# Minibinder design against an Alicyclobacillus sendaiensis protein

The target is the Rho termination factor N-terminal domain-containing protein from Alicyclobacillus sendaiensis.

Target sequence: MRIFARQALRFDHPQKAEAPVFVRALDFSDVPDWVAESTMFKWAEEEGTVMRVDSKADEVKAENAAADPELKALRATAKELGIPGYTKMSKEQLTQAIEAAKAS

Starting binder: SRREAVEKIIEFLRKHRDSLPPEWQKIADMVIEWLKEGLMPVSILAKVLRKIVKILGLEPSYEELQKALEELQ

Folding the sequences together gives this model.
């Protein structure tokens, strides 16, 4: 199972049947499937501190969330406004496109 | 300090652990271990502590824990 973590985390097996798994902040990791059943993973996934990476779209989402909170907020706004290609735009491009959409 | 804030939270968890349901006693023990290792996200810690305080009926006493959480941020 491939995941992305925003912070360094330790995952413990629910039955202690395996050694703990450690992941680095702002990085992708390949982890055993049992990690999804750990308490820390369930809590971290619920709040968005960790995510499962099943596709290229998930990979882009994880990179965006890690790189810049302002960029993440701008992309969310652009998505709501229906701006095409928002995932490929810089912060400046997003700001200009959002302003143009709101002025209409 | 950050160390003092962690110690206050651990002390709270240890003081009230035996008053929690068995499932939450295990959760409290895990949180203590994660805090000692520095691998507990502050946002998750805040949510878990609020749930524990609610279970214990200590919401008026949460202020001291909130100050400790602010020092960790």
């Amino acid at each position: 199972m491939r995941i992305f973590a925003r912070q360094a985390l330790r995952f413990d097996h629910p039955q202690k049947a395996e050694a703990p798994v450690f992941v680095r902040a702002l990085d992708f990791s390949d982890v055993p499937d049992w990690v999804a059943e750990s308490t820390m993973f369930k809590w971290a996934e619920e709040e968005g501190t960790v995510m499962r990476v099943d596709s290229k779209a998930d990979e882009v989402k994880a990179e965006n969330a890690a790189a810049d909170p302002e960029l993440k907020a701008l992309r969310a706004t652009a998505k709501e406004l229906g701006i095409p290609g928002y995932t490929k735009m810089s912060k400046e491009q997003l700001t200009q496109a959002i302003e143009a959409a709101k002025a209409s | 300090s950050r160390r003092e804030a962690v110690e206050k939270i651990i002390e709270f968890l240890r003081k009230h652990r035996d008053s929690l349901p068995p499932e939450w006693q295990k959760i409290a023990d895990m949180v203590i271990e994660w805090l000692k290792e520095g691998l507990m996200p502050v946002s998750i810690l805040a949510k878990v502590l609020r749930k524990i305080v609610k279970i214990l009926g200590l919401e008026p006493s949460y202020e001291e824990l909130q100050k400790a959480l602010e020092e960790l941020q």

All structures and binding outcomes here are computed predictions, with no experiment behind them.

## Round 1: W34L and I44Y

The binder bearing W34L and I44Y is predicted to stick to the target less well than the starting design. Binder Trp34, in helix 2, hydrogen-bonds to target Asp12 and rests against target Thr39, Met40 and Trp43. Binder Ile44, in helix 3, meets target Trp43, Ala44 and Glu47.

The variant cannot be placed reliably. Leucine lacks tryptophan's ring and hydrogen-bond donor, while tyrosine adds bulk, so either replacement could be responsible. The starting design remains the incumbent.

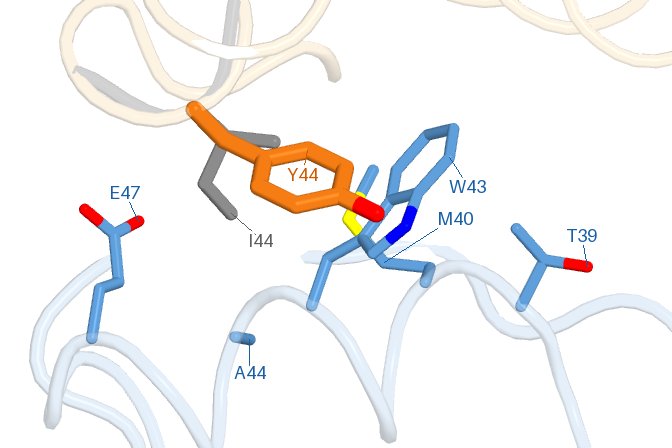
I44Y laid onto the earlier pose near target Trp43, Ala44 and Glu47, with the old side chain gray, the new one orange and target residues blue. These views use one predicted model apiece and draw its polar contacts as dashes; the discussion ignores those that don't recur across predictions.

## Round 2: I44L and K47T

With I44L and K47T, the modelled complex is likely looser than the incumbent's. Both sit in binder helix 3, where Lys47 only grazes target Glu47. No dependable pose emerges. Leucine's different branching may fit target Trp43 poorly, or threonine may forfeit a useful positive charge near the glutamate.

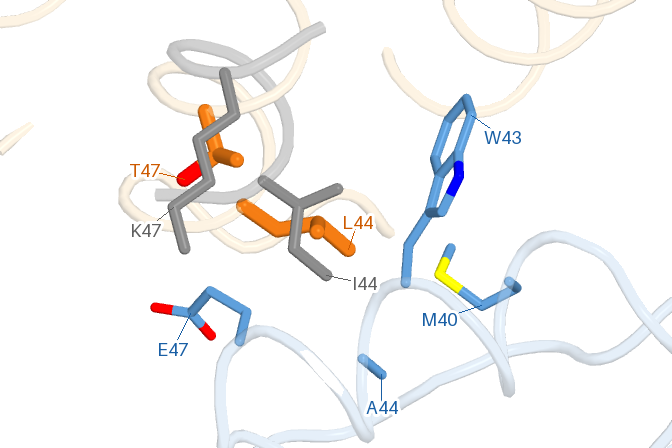
I44L and K47T beside target Met40, Trp43, Ala44 and Glu47.

## Round 3: L39A and E70K

The L39A and E70K variant is predicted to perform on par with the incumbent, which stays. Binder Leu39, in the loop between helices 2 and 3, touches target Ala8, Arg10 and Phe22. Alanine instead meets target Leu9 and Arg10, suggesting that a large side chain is dispensable here. Binder position 70, in helix 4, makes no lasting contact with either charge.

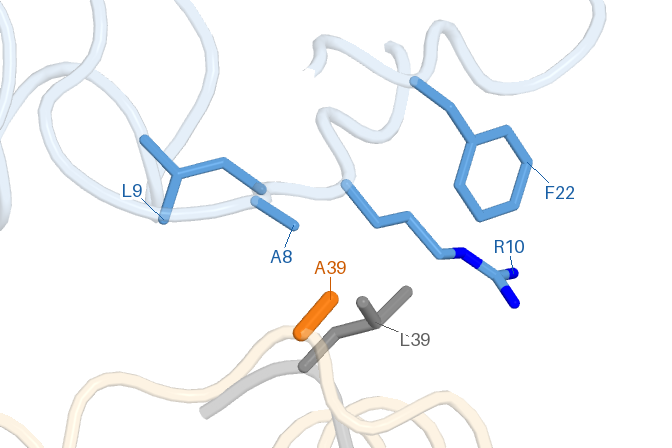
L39A beside target Ala8, Leu9, Arg10 and Phe22.

## Round 4: K26Y and G38D

K26Y with G38D is a probable improvement in predicted binding, and both carry forward. In binder helix 2, Lys26 has no stable partner, whereas Tyr26 brushes target His13 and Lys16. Binder loop position 38 stays out of steady contact.

Such light contacts explain little. Removing a positive charge near target Lys16 might help, as might a less flexible binder loop.

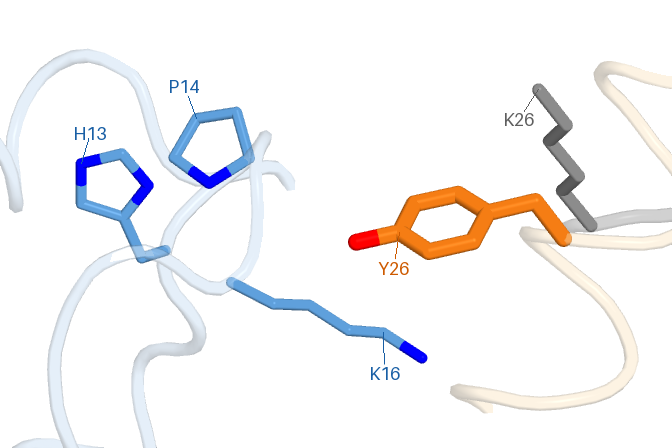
K26Y near target His13, Pro14 and Lys16.

## Round 5: W34V and P41Y

Placing W34V and P41Y in the binder greatly weakens predicted binding. In the incumbent, Trp34 spans target Arg10, Thr39, Met40 and Trp43 while bonding to Asp12, and binder loop residue Pro41 nestles against target Gln7, Leu9 and Met40.

The variant has no trustworthy placement. Valine probably leaves much of the ring's space empty, and tyrosine may crowd a loop that proline holds in shape.

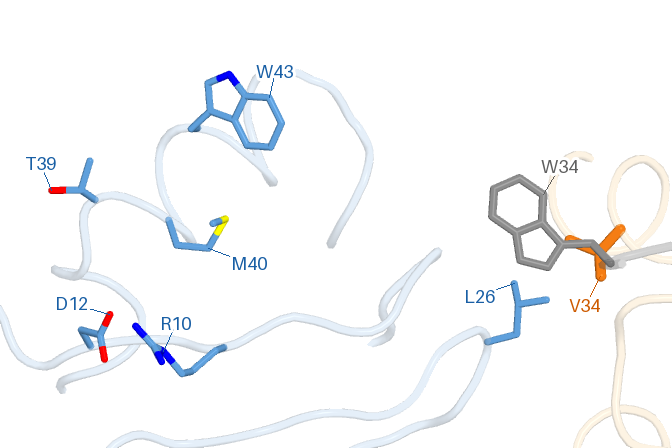
W34V among target Arg10, Asp12, Thr39, Met40 and Trp43.

## Round 6: Y26L and M40K

The binder bearing Y26L and M40K is expected to hold the target far less well than the incumbent. Binder Tyr26 only skims the surface, as does binder loop residue Met40, near target Gln7 and Met40. The new pose is uncertain. A charge beside the target's nonpolar methionine is a plausible cost, though losing the tyrosine may also matter.

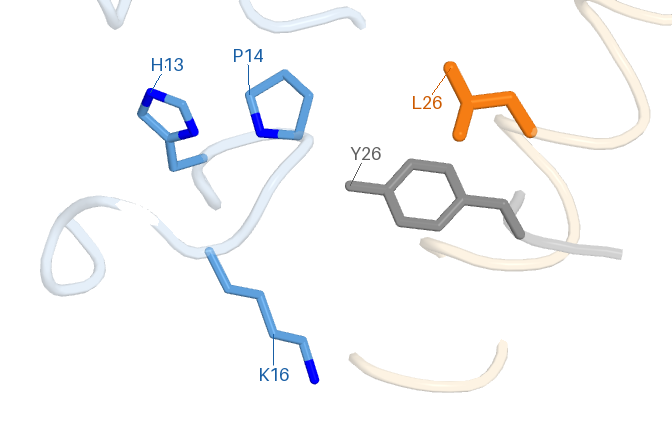
Y26L near target His13, Pro14 and Lys16.

## Round 7: M30L and M40I

With M30L and M40I, the modelled complex is likely tighter, and this variant becomes the incumbent. Binder position 30, in helix 2, trades contact with target Thr39 for Asp12. Binder Ile40 settles against target Met40, which the old methionine hardly reached. Both new side chains are less flexible than methionine and may cost less to order, but their effects cannot be separated.

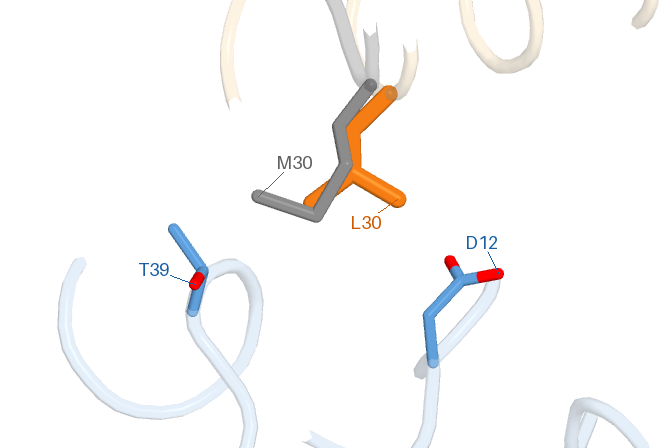
M30L beside target Asp12 and Thr39.

## Round 8: I27A and I40L

The I27A and I40L variant is predicted to perform far worse than the incumbent. Binder position 27, in helix 2, still touches target Trp43, and binder Leu40 still meets target Met40.

Elsewhere, binder Trp34 and Glu37 stop packing against target Arg10, and binder Leu30 moves from target Asp12 to Thr39. Binder Val31 and Lys47 pick up target Trp43 and Glu47, respectively. The binder may be settling toward the space alanine leaves, at the expense of the arginine.

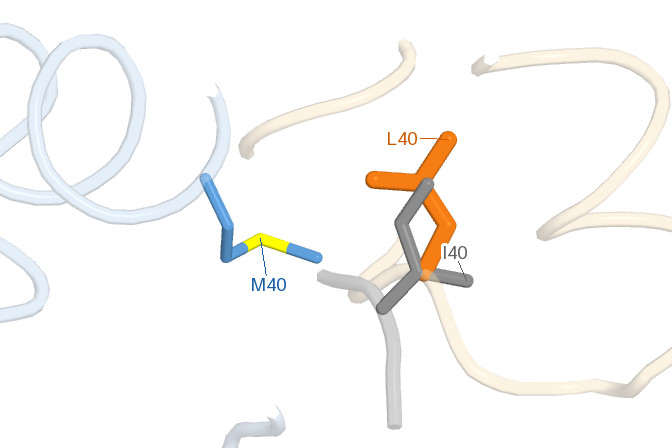
I40L against target Met40.

## Round 9: L30I and I44V

L30I with I44V is a probable large impairment in computed binding. Binder Ile30 retains target Asp12, but binder Val44 loses target Ala44 while keeping Trp43 and Glu47. Binder Trp34 also lets go of target Thr39.

Binder Tyr26 gains a hydrogen bond to the target His13 backbone and contacts with target Pro14 and Lys16. These peripheral gains apparently cannot offset thinner central packing.

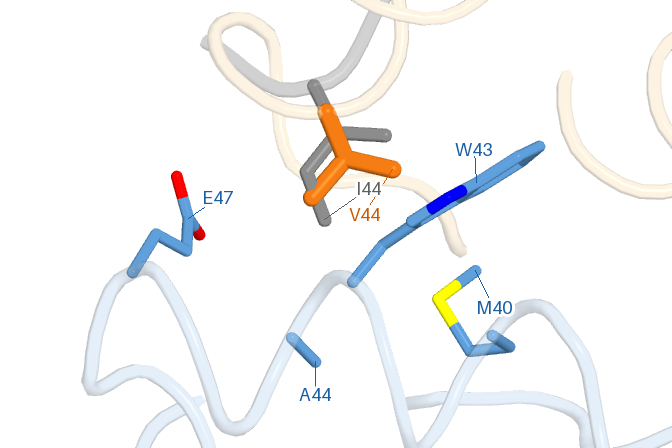
I44V beside target Met40, Trp43, Ala44 and Glu47.

## Round 10: E33Q and I40Q

Introducing E33Q and I40Q sharply weakens predicted binding. Binder Glu33, in helix 2, lightly touches target Arg10, and binder Ile40 lies against target Met40. The variant finds no convincing pose. The glutamines remove a negative charge near the arginine and put a polar amide at a nonpolar contact, and either could hurt.

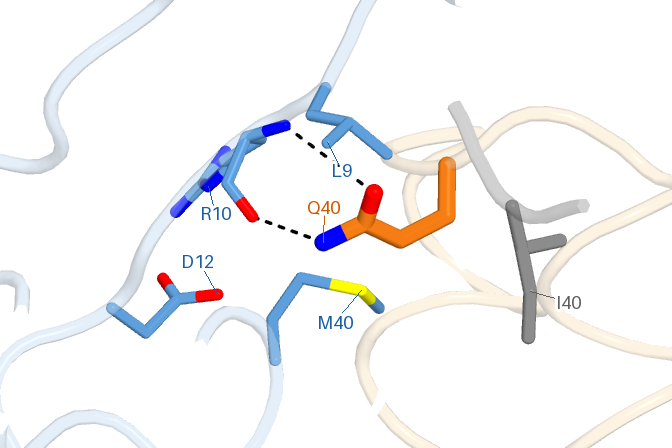
I40Q with target Leu9, Arg10, Asp12 and Met40.

## Round 11: E37H and L39A

The binder bearing E37H and L39A is predicted to stick better than the incumbent, and both replacements are kept. At the end of binder helix 2, Glu37 forms a salt bridge with target Arg10. His37 instead hydrogen-bonds to that arginine and leans on target Phe22, while binder Glu33 takes up the salt bridge. Binder Ala39 keeps target Leu9 and Arg10 but releases Ala8 and Phe22.

Histidine may supply the phenylalanine contact that alanine gives up. The neutral result in round 3 fits this reading, although the background differs.

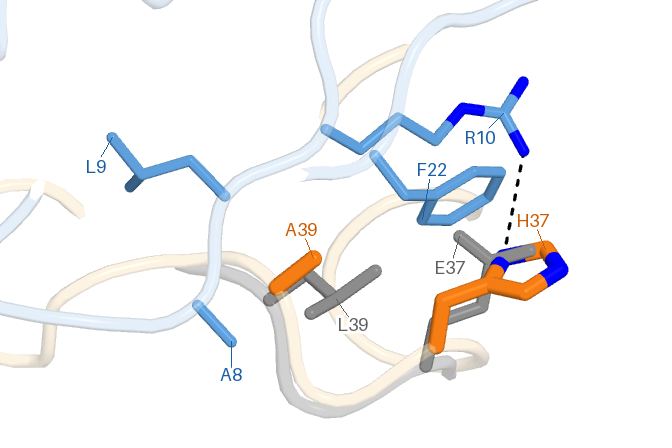
L39A and E37H beside target Ala8, Leu9, Arg10 and Phe22.

## Round 12: K51R and E59P

With K51R and E59P, the modelled complex is likely about as tight as before, and the incumbent stays. Binder positions 51 and 59, in helices 3 and 4, have no persistent target contact in either design, which probably accounts for the tolerance.

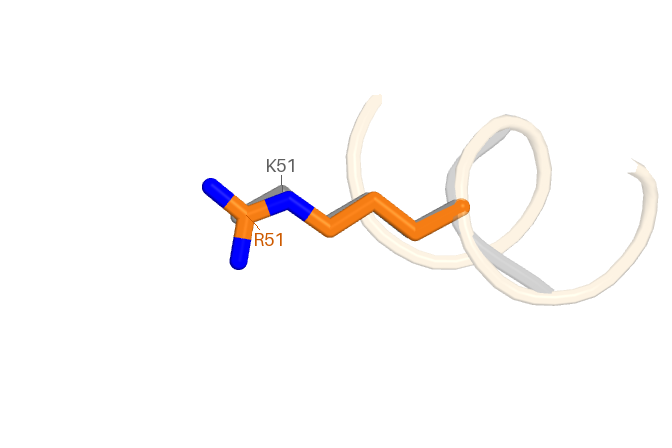
K51R, with no target residue close enough to draw.

## Round 13: I27L and E33R

The I27L and E33R variant is expected to perform far worse than the incumbent. The pose shifts, and binder position 27 leaves target Trp43 for Leu9. Binder Arg33 has no steady partner, whereas Glu33 pairs with target Arg10. Repulsion between the arginines is a plausible cause, as is a poorer fit of leucine against the tryptophan.

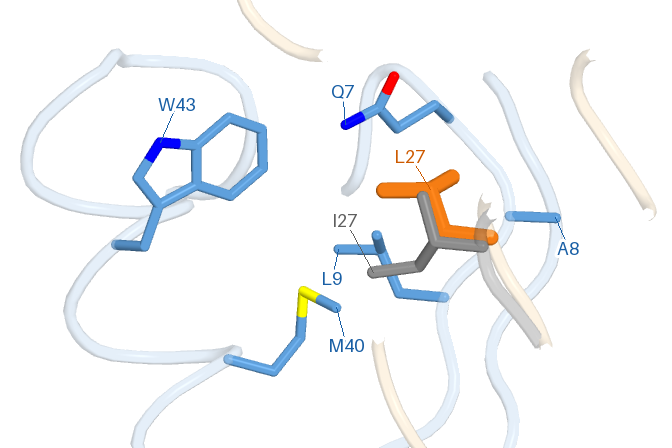
I27L near target Leu9, Met40 and Trp43, with the old binder laid onto the new pose.

## Round 14: W34V and H37I

W34V with H37I is a probable severe loss in predicted binding. In the incumbent, Trp34 hydrogen-bonds to target Asp12 and the Arg10 backbone, and binder His37 engages target Arg10 and Phe22. The variant's placement is unresolved. Neither new side chain has a ring or can hydrogen-bond, which likely undermines this whole patch.

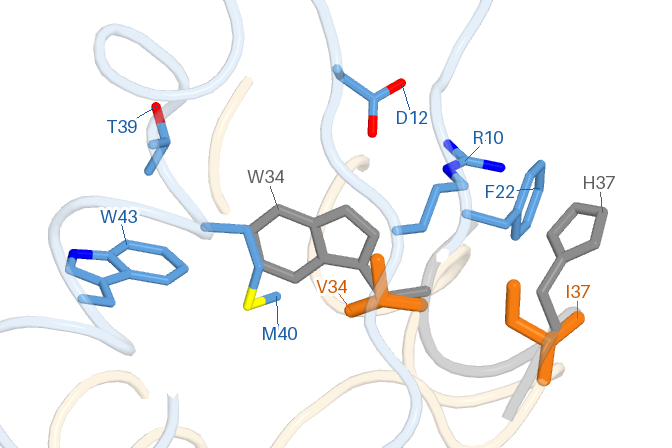
W34V and H37I among target Arg10, Asp12, Phe22, Met40 and Trp43.

## Round 15: A39V and I44Y

Putting A39V and I44Y in the binder greatly weakens computed binding. Binder Val39 regains target Ala8 and Phe22. Binder Tyr44 keeps isoleucine's partners, reaches target Met40 and hydrogen-bonds to target Thr49.

However, binder Ile40 and Pro41 come off target Met40, and binder Ser43 loses its hydrogen bond to target Glu47. The bulky tyrosine may gain its contacts by prying its neighbours away, though valine could share the blame.

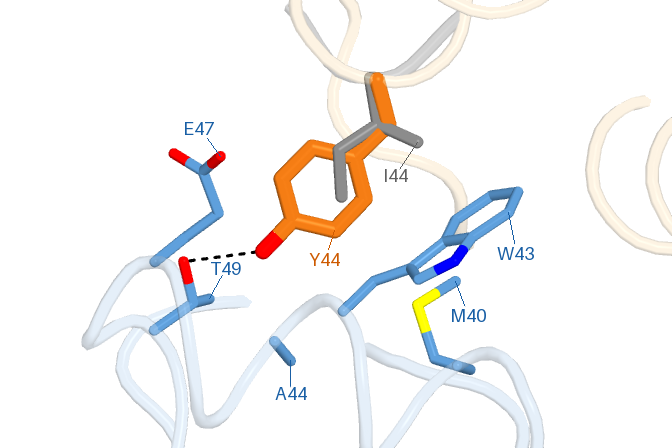
I44Y near target Met40, Trp43, Glu47 and Thr49, with the old binder laid onto the new pose.

## Round 16: P41L and S43H

The binder bearing P41L and S43H is predicted to grip far less well than the incumbent. Binder Pro41 fits against target Gln7, Leu9 and Met40, and binder Ser43, early in helix 3, hydrogen-bonds to target Glu47. No reliable complex emerges. Larger side chains may not fit at this turn, and leucine also removes proline's backbone restraint.

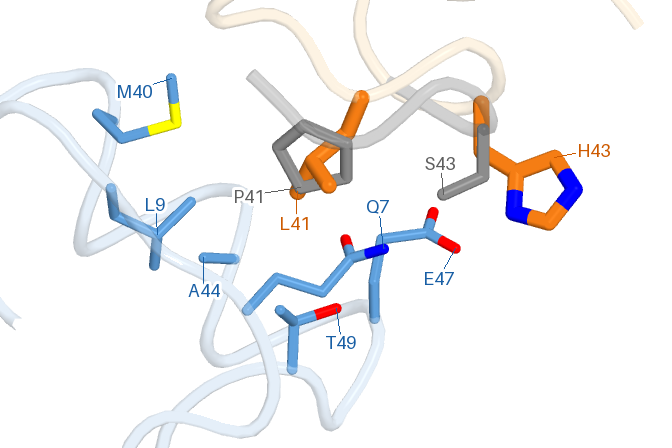
P41L and S43H near target Gln7, Leu9, Met40 and Glu47.

## What the predictions favor

The best design is the round 11 variant, carrying K26Y, M30L, E37H, G38D, L39A and M40I. It is predicted to bind far better than the start, with a confidently modelled interface.

Final binder: SRREAVEKIIEFLRKHRDSLPPEWQYIADLVIEWLKHDAIPVSILAKVLRKIVKILGLEPSYEELQKALEELQ

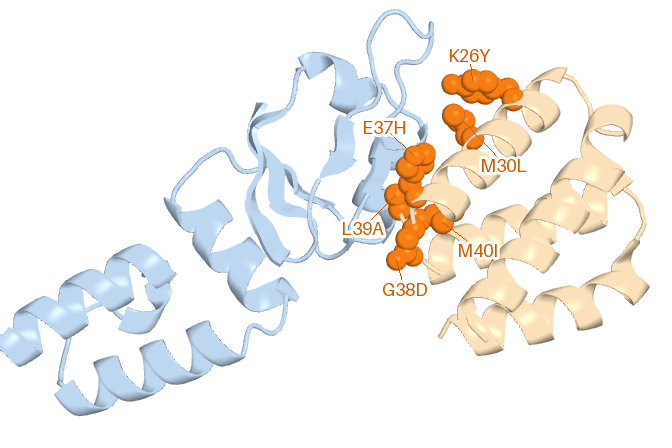
The final complex, with the target pale blue, the binder pale orange and side chains that differ from the start as orange spheres.

The predictions favor a closely fitted nonpolar centre over target Met40 and Trp43. On the binder, that means Trp34 for its broad ring and hydrogen bonding, branched Ile27, Ile44 and Val48 against the target tryptophan, and Ile40 and rigid Pro41 against the target methionine.

Around that centre, they favor complementary polar groups. Binder Glu33 and His37 engage target Arg10, with the histidine ring also meeting target Phe22, while binder Ser43 and Lys47 pair with target Glu47. Binder Leu30 rests against target Asp12, and a small alanine suffices at binder position 39.

Because replacements come in pairs, individual costs are inferred. The disfavored variants shrink Trp34, resize or rebranch Ile27 or Ile44, make binder position 40 polar, enlarge Pro41 or Ser43, or remove the negative charge of Glu33. Added contacts do not appear to pay when they come at the expense of the central fit.